The target is a ubiquitin-like domain-containing protein from Tulasnella calospora MUT 4182.

Target sequence: MSDFKLIVTDKLGRQVTVTANPSTTVDQLKELVADKTGLSGPEIILGKKNTYVIYSNGTATLSNYKIDERTPLFMRQ

Starting binder: SLELTPEEERPARIAVEMFREDVERGEVERTPEEFRENIRLMKIYMVRNGEYDLLERIRRLVRAARRQ

The predicted pose of the binder on its target:
Amino acid sequence: MSDFKLIVTDKLGRQVTVTANPSTTVDQLKELVADKTGLSGPEIILGKKNTYVIYSNGTATLSNYKIDERTPLFMRQ
Amino acid sequence: SLELTPEEERPARIAVEMFREDVERGEVERTPEEFRENIRLMKIYMVRNGEYDLLERIRRLVRAARRQ
């Protein structure tokens, strides 16, 4: 199981890069983003960029949602 | 059913807000097949909050996508 980079874009178009793996949970991903942005992890909503898909199950893994290095993400508060 | 759990409420609101912004800009570019579950939650939120114009708009989007 290899680490990969994910790019997360906010409402203003700013990008954050985090390193994760297929077993990372959505809640853990929120905390990785929080660490880089100063935001509160539980307040972060993550989704698939250019869609209305929200990854709302915090205990689901990236592999459960089929998120990989090619999946562009967005975040909102 | 028209129920949203507390964990569903905020994500549904955010998705509806994003859709509203897209509609206002005339830039609805997303396919419904990729977000069928999310569309269900968005519709529930729209009904509960009286957003019936948006509800009709998303219904039209889904129908148009199926005809393509």

All structures and binding outcomes described here are computed predictions, and none has been measured.

## Round 1

What does V28I, in a loop of the starting binder, do to binding?

Prediction: The modelled interaction is essentially unchanged. Binder Val28 only grazes target Tyr52, and isoleucine does the same, so its extra carbon appears to add no useful packing. The starting design remains the parent, on which the next mutations are made.

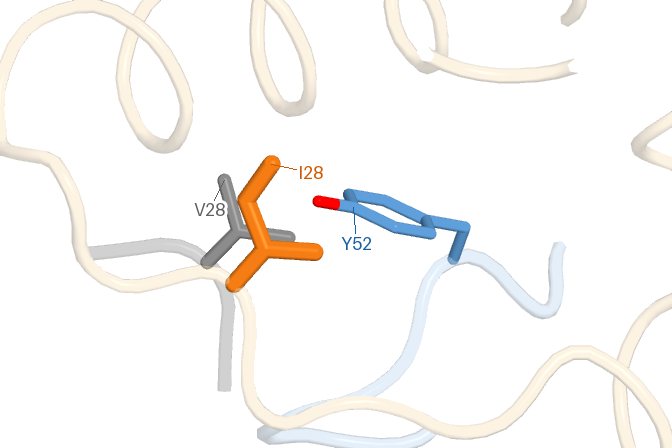
V28I is shown with the old side chain in gray, the new one in orange and target Tyr52 in blue. In every panel, a dashed line is a polar contact in that particular model; some don't hold up in repeat predictions, and the text doesn't count them.

## Round 2

How does the binder fare with E21D in helix 1, R30L in the loop, and F35I and N38L in helix 2?

Prediction: These mutations are predicted to impair binding, and no reliable pose emerges. In the parent, Glu21 forms a salt bridge with target Lys11, while Arg30, Phe35 and Asn38 meet the target loop from Asn50 to Val53. Aspartate has less reach than glutamate, and leucine cannot reproduce Asn38's side-chain hydrogen bond to the target Tyr52 backbone. Either could contribute. The parent is kept.

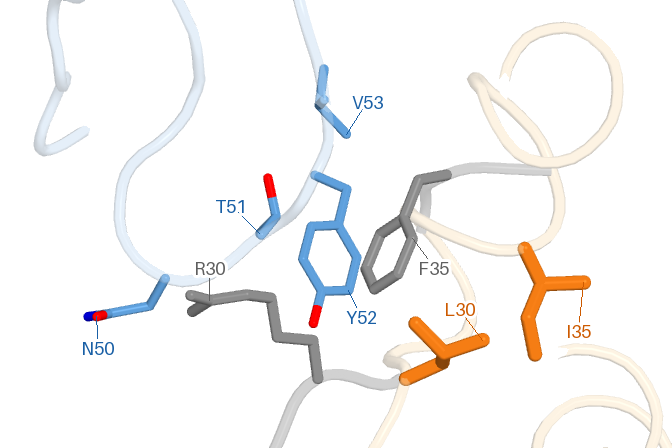
R30L and F35I are overlaid on the parent's pose beside target Asn50, Thr51, Tyr52 and Val53.

## Round 3

What follows from the single loop mutation E34M?

Prediction: Predicted binding stays about level. Binder Glu34 gives up its salt bridge with target Lys48, and the methionine rests against target Thr51, which binder Arg30 stops touching. The new packing may roughly offset those losses. The mutation is not carried forward.

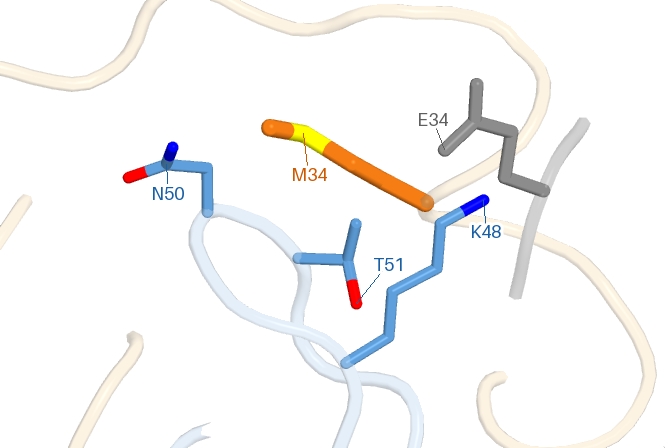
E34M is shown with target Lys48, Asn50 and Thr51.

## Round 4

How does R10M, in helix 1, affect the interaction?

Prediction: The modelled interaction gets stronger. Binder Arg10 lies against target Glu43 and Ile45 and hydrogen-bonds to the Glu43 backbone, whereas uncharged Met10 contacts target Ser56. Target Arg76 also changes partners, leaving binder Ile14 to pack with Met18 and form a salt bridge with Glu21. The benefit may come from this rearrangement as much as from the methionine's own contact. This variant becomes the parent.

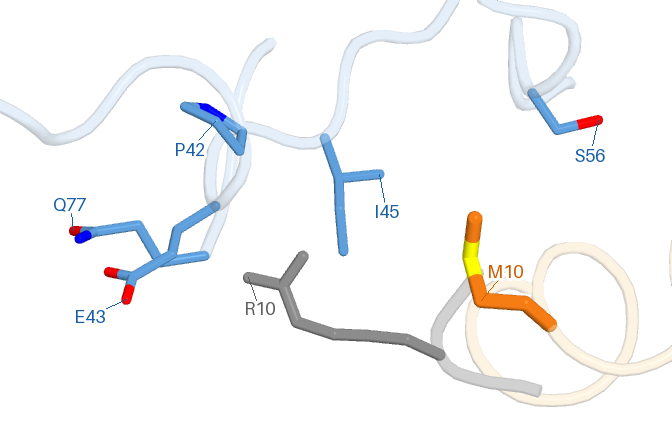
R10M is shown among target Pro42, Glu43, Ile45, Ser56 and Gln77.

## Round 5

What happens with P11H and M18L in helix 1, P32Y in the loop and N38Y in helix 2?

Prediction: The set is predicted to impair binding and is dropped. Binder position 11 loses target Ser56, and position 18 loses target Arg76. Binder Tyr38 packs against target Tyr52 without the backbone hydrogen bond that asparagine makes, and Tyr32 finds no lasting partner. The binder's Asp22 hydrogen bond and Glu34 salt bridge also disappear. New contacts from binder Met10, Arg13 and Ile14 apparently fail to compensate.

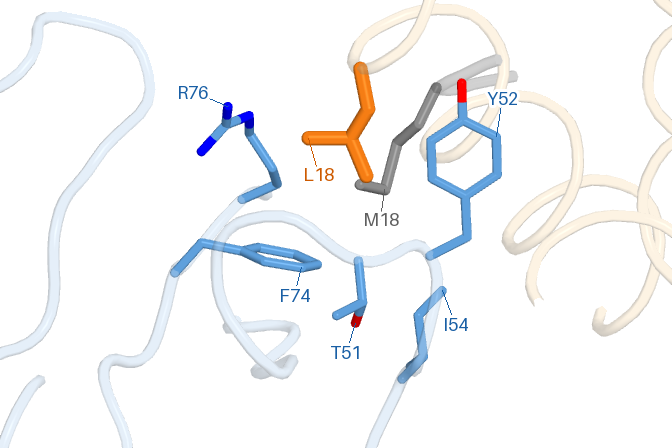
M18L is shown with target Tyr52, Phe74, Arg76 and their neighbours.

## Round 6

What is the effect of combining F19I, R25M, R30Q and F35I?

Prediction: The modelled interaction gets much weaker, and the binder cannot be placed with confidence. The parent's Phe19 and Arg30 both touch target Tyr52, with Arg30 also reaching Asn50 and Thr51. Smaller side chains may cover this loop less well. Binder Arg25 and Phe35 have no consistent target contact in this parent, so their part is unclear. The parent stands.

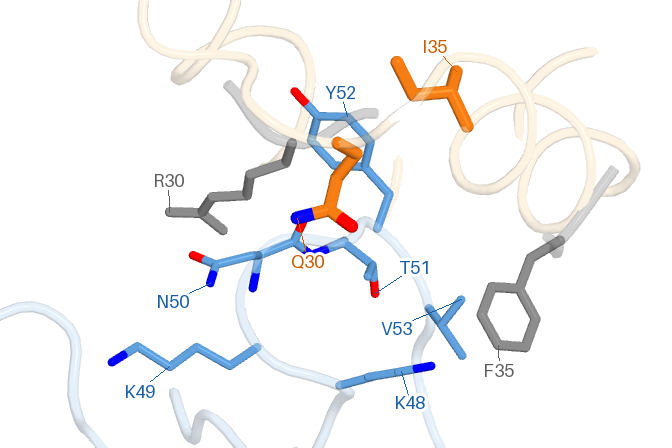
R30Q and F35I are laid onto the parent's pose beside the target stretch from Lys48 to Val53.

## Round 7

How do E17I, F19M and E21S in helix 1 perform alongside F35L in helix 2?

Prediction: They are predicted to impair binding severely, leaving no dependable pose. Binder Glu21 pairs with target Lys11 and Arg76, salt bridges that a short, neutral serine cannot make. F19M also removes an aromatic ring from beside target Tyr52. Both are plausible causes, though neither is tested alone. None of the four is kept.

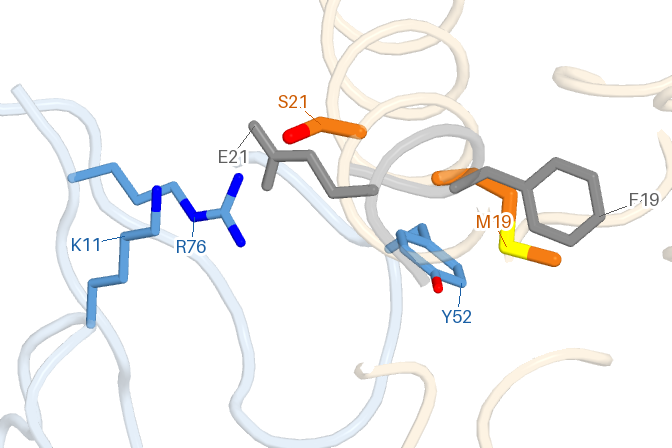
E21S and F19M are shown with target Lys11, Tyr52 and Arg76.

## Round 8

What comes of three tyrosines in helix 1, M10Y, M18Y and F19Y, plus E29Q in the loop?

Prediction: The modelled interaction weakens, so the parent stays. Binder Tyr10 and Tyr19 retain their predecessors' partners, while Tyr18 trades target Phe74 for Ile45 and Ile54. Binder Gln29 gains hydrogen bonds along target Asn50 to Tyr52. Against that, binder Glu21 loses target Lys11, and binder Arg30 loses target Asn50 and Thr51. With so much gained as well as lost, the contacts do not clearly explain the result.

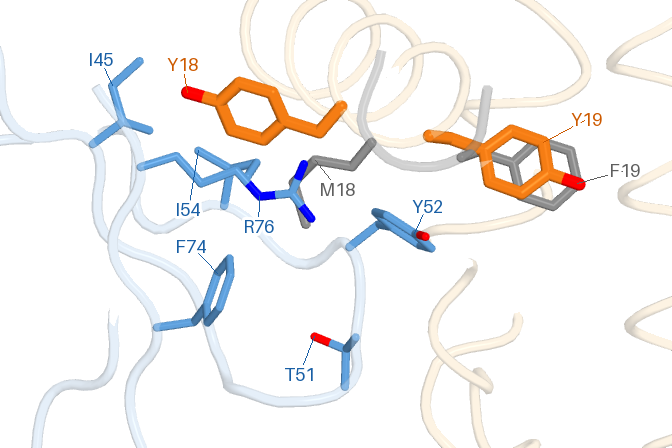
M18Y and F19Y are shown with target residues including Ile45, Tyr52, Ile54, Phe74 and Arg76.

## Round 9

Where do R25M, R30E, F35L and M42V leave the binder?

Prediction: Binding is predicted to be greatly impaired, with no trustworthy pose. R30E reverses the charge of a binder residue lying along target Asn50, Thr51 and Tyr52. In helix 2, binder Met42 also reaches Tyr52, which a short, branched valine may be unable to do. Poorer packing around that tyrosine is a reasonable guess, and the variant is discarded.

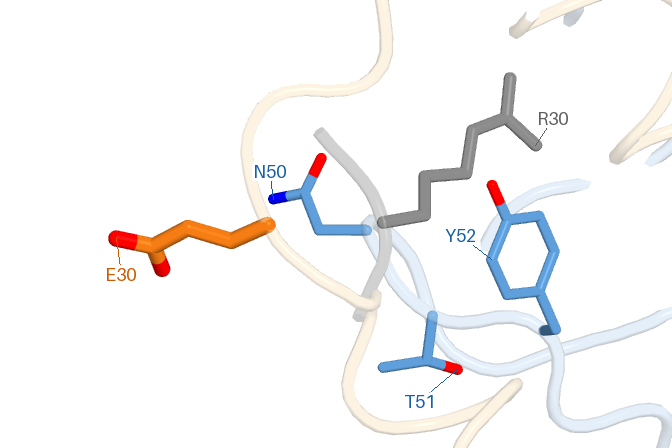
R30E is superimposed on the parent's pose next to target Asn50, Thr51 and Tyr52.

## Round 10

What do E7L, M18L and E21Y in helix 1 do together with F35H?

Prediction: A far weaker modelled interaction results, and the binder's placement is uncertain. Binder Met18 spans target Tyr52, Phe74 and Arg76, a surface that branched leucine may fit differently. Tyrosine at binder position 21 lacks the negative charge that pairs with target Lys11 and Arg76. The parent's Glu7 and Phe35 make little target contact, which leaves their role open. The parent is retained.

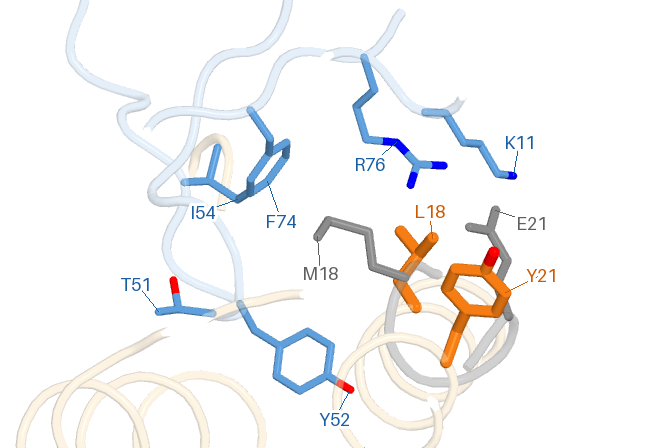
M18L and E21Y are overlaid on the parent's pose near target Lys11, Tyr52, Phe74 and Arg76.

## Round 11

How does binding respond to A15V, E17M and D22L in helix 1 and M42W in helix 2?

Prediction: The combination is predicted to impair binding sharply and yields no convincing pose. Leucine cannot supply binder Asp22's hydrogen bond to target Tyr52. Binder Ala15 and Met42 also border that tyrosine, so enlarging both may crowd it. These mutations are left behind.

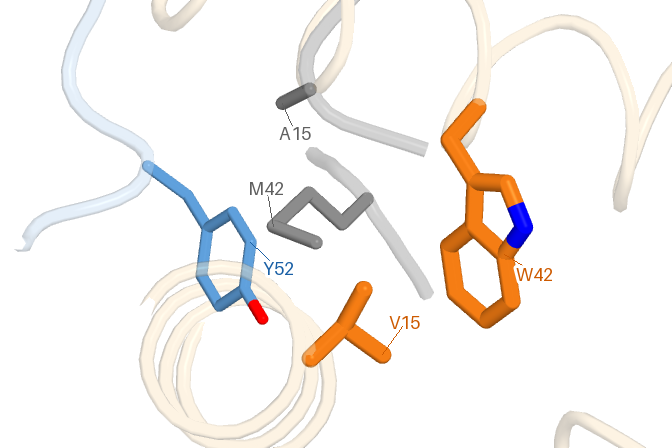
M42W and A15V are placed on the parent's pose with target Tyr52.

## Round 12

What results from I14V in helix 1, E29K and E34D in the loop, and N38T in helix 2?

Prediction: Together they are predicted to improve binding. Where binder Glu29 only brushes target Asn50, Lys29 lies along Asn50, Thr51 and Tyr52 and hydrogen-bonds to Tyr52 through its own backbone. Binder Val14 keeps target Ile45 and Ile54, while binder Met10 gains Ile54 and Phe35 gains Thr51. Binder Asp34 loses the bridge to target Lys48, and Thr38 swaps a hydrogen bond for packing at Tyr52. A closer fit to the target loop may outweigh these losses, though no single mutation can be credited. All four enter the parent.

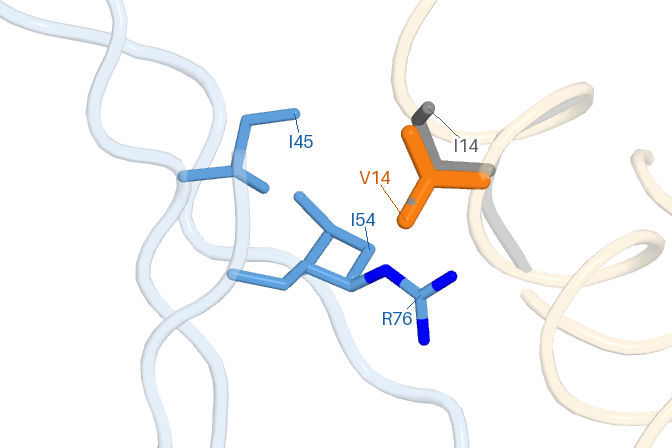
I14V is shown with target Ile45, Ile54 and Arg76.

## Round 13

How does this parent respond to E7V, E17Q, E21V and K29R?

Prediction: The modelled interaction becomes far weaker, with no reliable pose. Helix 1 of the binder loses three negative charges, including the one that pairs with target Lys11 and Arg76. Arginine preserves the charge of binder Lys29, but its broader tip may sit differently on the target loop. The lost salt bridges are one possible cause. The parent is unchanged.

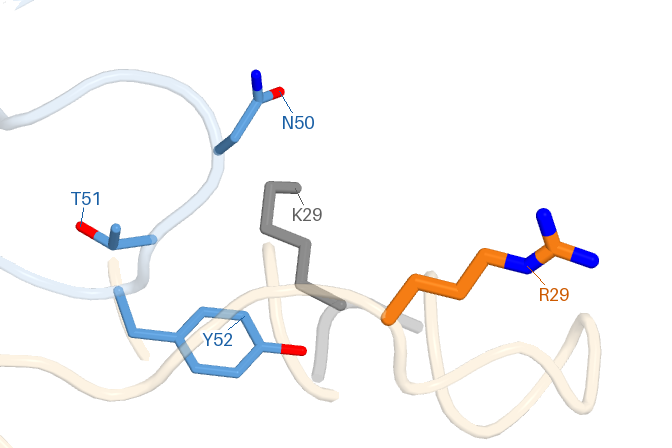
K29R is shown with target Asn50, Thr51 and Tyr52.

## Round 14

What does A64E, in helix 3, do?

Prediction: It makes no appreciable difference to predicted binding. Neither alanine nor glutamate at this binder position holds a contact with the target, so the added charge probably lies too far away to matter. The parent keeps Ala64.

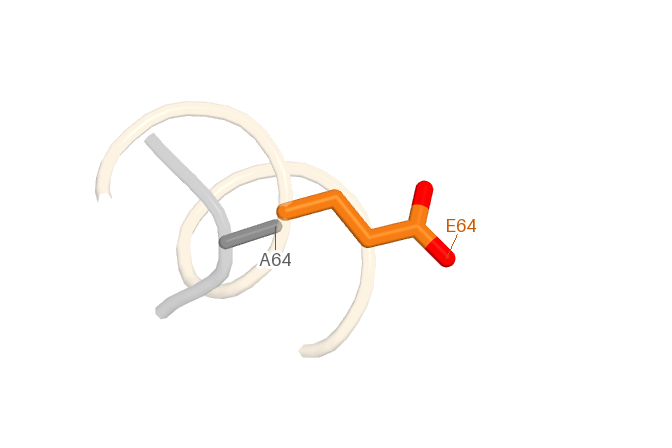
A64E is shown with no target residue near enough to draw.

## Round 15

What happens when helix 1 receives M10Y, V14F, M18T and D22E?

Prediction: These mutations are predicted to impair binding heavily, and the binder finds no well-defined pose. Aromatic rings at binder positions 10 and 14 may crowd the patch around target Ile45 and Ile54. Threonine has less reach than Met18 toward target Phe74, and lengthening Asp22 could misalign its hydrogen bond to target Tyr52. These possibilities cannot be separated, and the set is dropped.

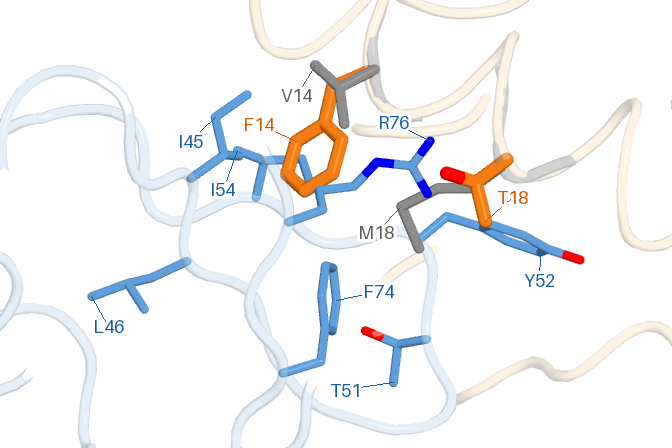
V14F and M18T are laid onto the parent's pose near target Ile45, Tyr52, Ile54, Phe74 and Arg76.

## Round 16

How does the binder fare with M18L, F19M, K29F and F35L?

Prediction: The modelled interaction gets much weaker. Binder Leu18 and Met19 keep the same target partners as before. Phe29, however, loses lysine's packing along the target loop and the backbone hydrogen bond, while Leu35 gives up target Lys48, Thr51 and Val53. Both merely skim target Tyr52. Binder Arg30 also ends up near target Arg76, where like charges may repel. This pattern suggests a loosened hold on the loop. The parent stays.

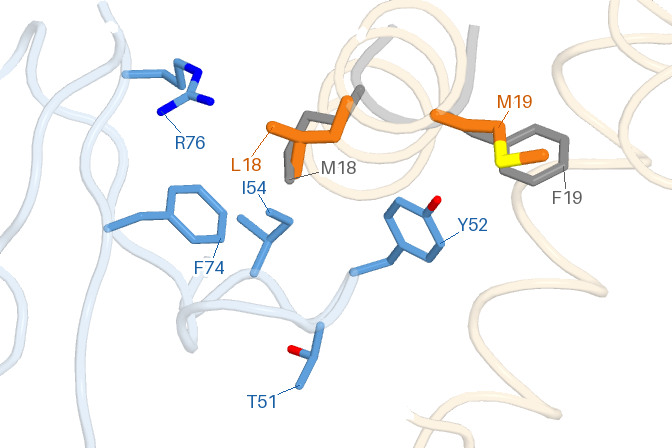
M18L and F19M are shown with target Thr51, Tyr52, Ile54, Phe74 and Arg76.

## Round 17

What is the effect of M10R and P11A in helix 1, E27R in the loop and I39S in helix 2?

Prediction: Binding is predicted to improve, and the pose shifts. Binder Arg10 leaves methionine's partners, target Ile54 and Ser56, for a salt bridge with Glu43 and a hydrogen bond to the Pro42 backbone. Binder Ala11 retains Ile54 but loses Ser56, Arg27 grazes target Tyr52, and Ser39 has no stable partner.

Binder Thr38 now packs against Ile54 and bonds to its backbone, and binder Leu61 reaches Tyr52. Meanwhile, binder Val14 loses Ile54, and Met18 and Glu21 release target Arg76. Since removing Arg10 helps in round 4, its value probably depends on the pose and the accompanying mutations. This variant becomes the parent.

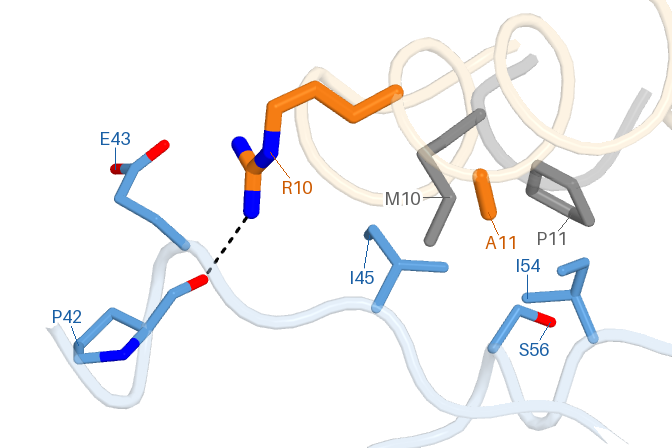
M10R and P11A are shown with target Pro42, Glu43, Ile45, Ile54 and Ser56.

## Round 18

What follows from R10Y and R13H in helix 1, K29Q in the loop and E37S in helix 2?

Prediction: The modelled interaction weakens greatly as the binder changes position. Binder Tyr10 touches target Ile45 but loses arginine's polar links to Pro42 and Glu43. Binder Gln29 comes off the target loop, and Ser37 lacks glutamate's hydrogen bonds to target Ser56 and Tyr65. Binder Thr38 and Leu61 also lose target Ile54 and Tyr52, respectively. Losing several anchors at once probably explains the decline, and the parent is kept.

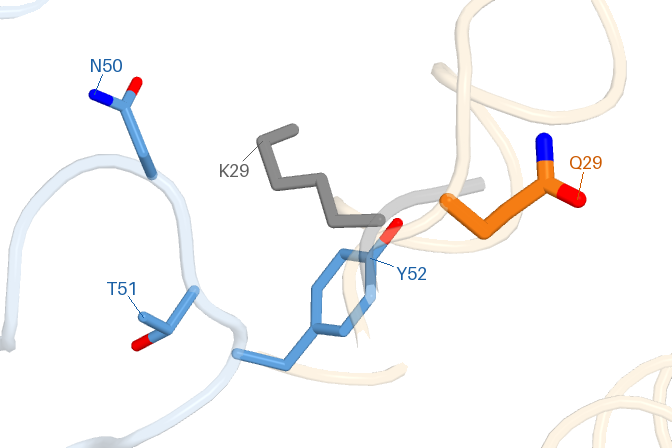
K29Q is shown with target Asn50, Thr51 and Tyr52.

## What the predictions favor

The best design comes from round 17 and is predicted to bind far better than the start. It carries P11A, I14V, E27R, E29K, E34D, N38T and I39S, with position 10 back at arginine.

Final binder: SLELTPEEERAARVAVEMFREDVERGRVKRTPEDFRETSRLMKIYMVRNGEYDLLERIRRLVRAARRQ

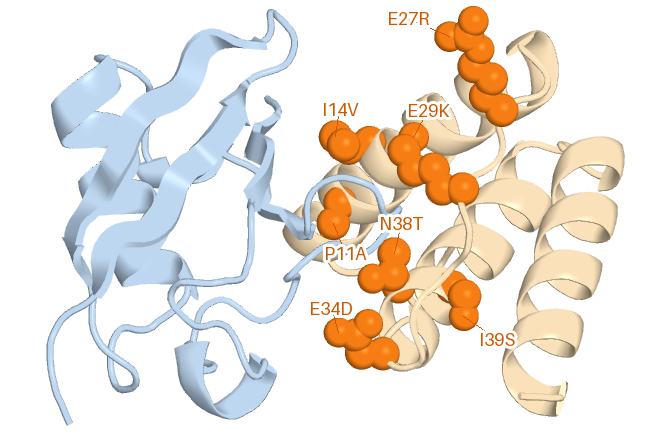
The final complex shows the target in pale blue and the binder in pale orange, with side chains that differ from the start as orange spheres.

The predictions favor a binder that surrounds target Tyr52. Binder Met18, Phe19, Val28, Phe35 and Leu61 supply hydrophobic packing, Asp22 offers a short hydrogen-bonding side chain, and Lys29 adds a long side chain and a backbone hydrogen bond. Nearby, compact Ala11, Val14 and Thr38 cover the patch formed by target Ile45 and Ile54, and binder Pro32 rests on target Thr51 and Val53.

Charged side chains complete the modelled interface. Binder Glu7 pairs with target Lys30, despite lying near the target's like-charged Asp27, and binder Glu37 bonds to target Ser56 and Tyr65. Binder Arg10 pairs with target Glu43, though arginine's suitability there appears to depend on context.

The predictions argue against replacing binder Met18, Phe19, Glu21, Asp22 or Phe35, since every variant that does so has weaker modelled binding. Those mutations always come in groups, so individual blame is uncertain. Above all, the predictions favor avoiding combinations that strip away or crowd the contacts around target Tyr52.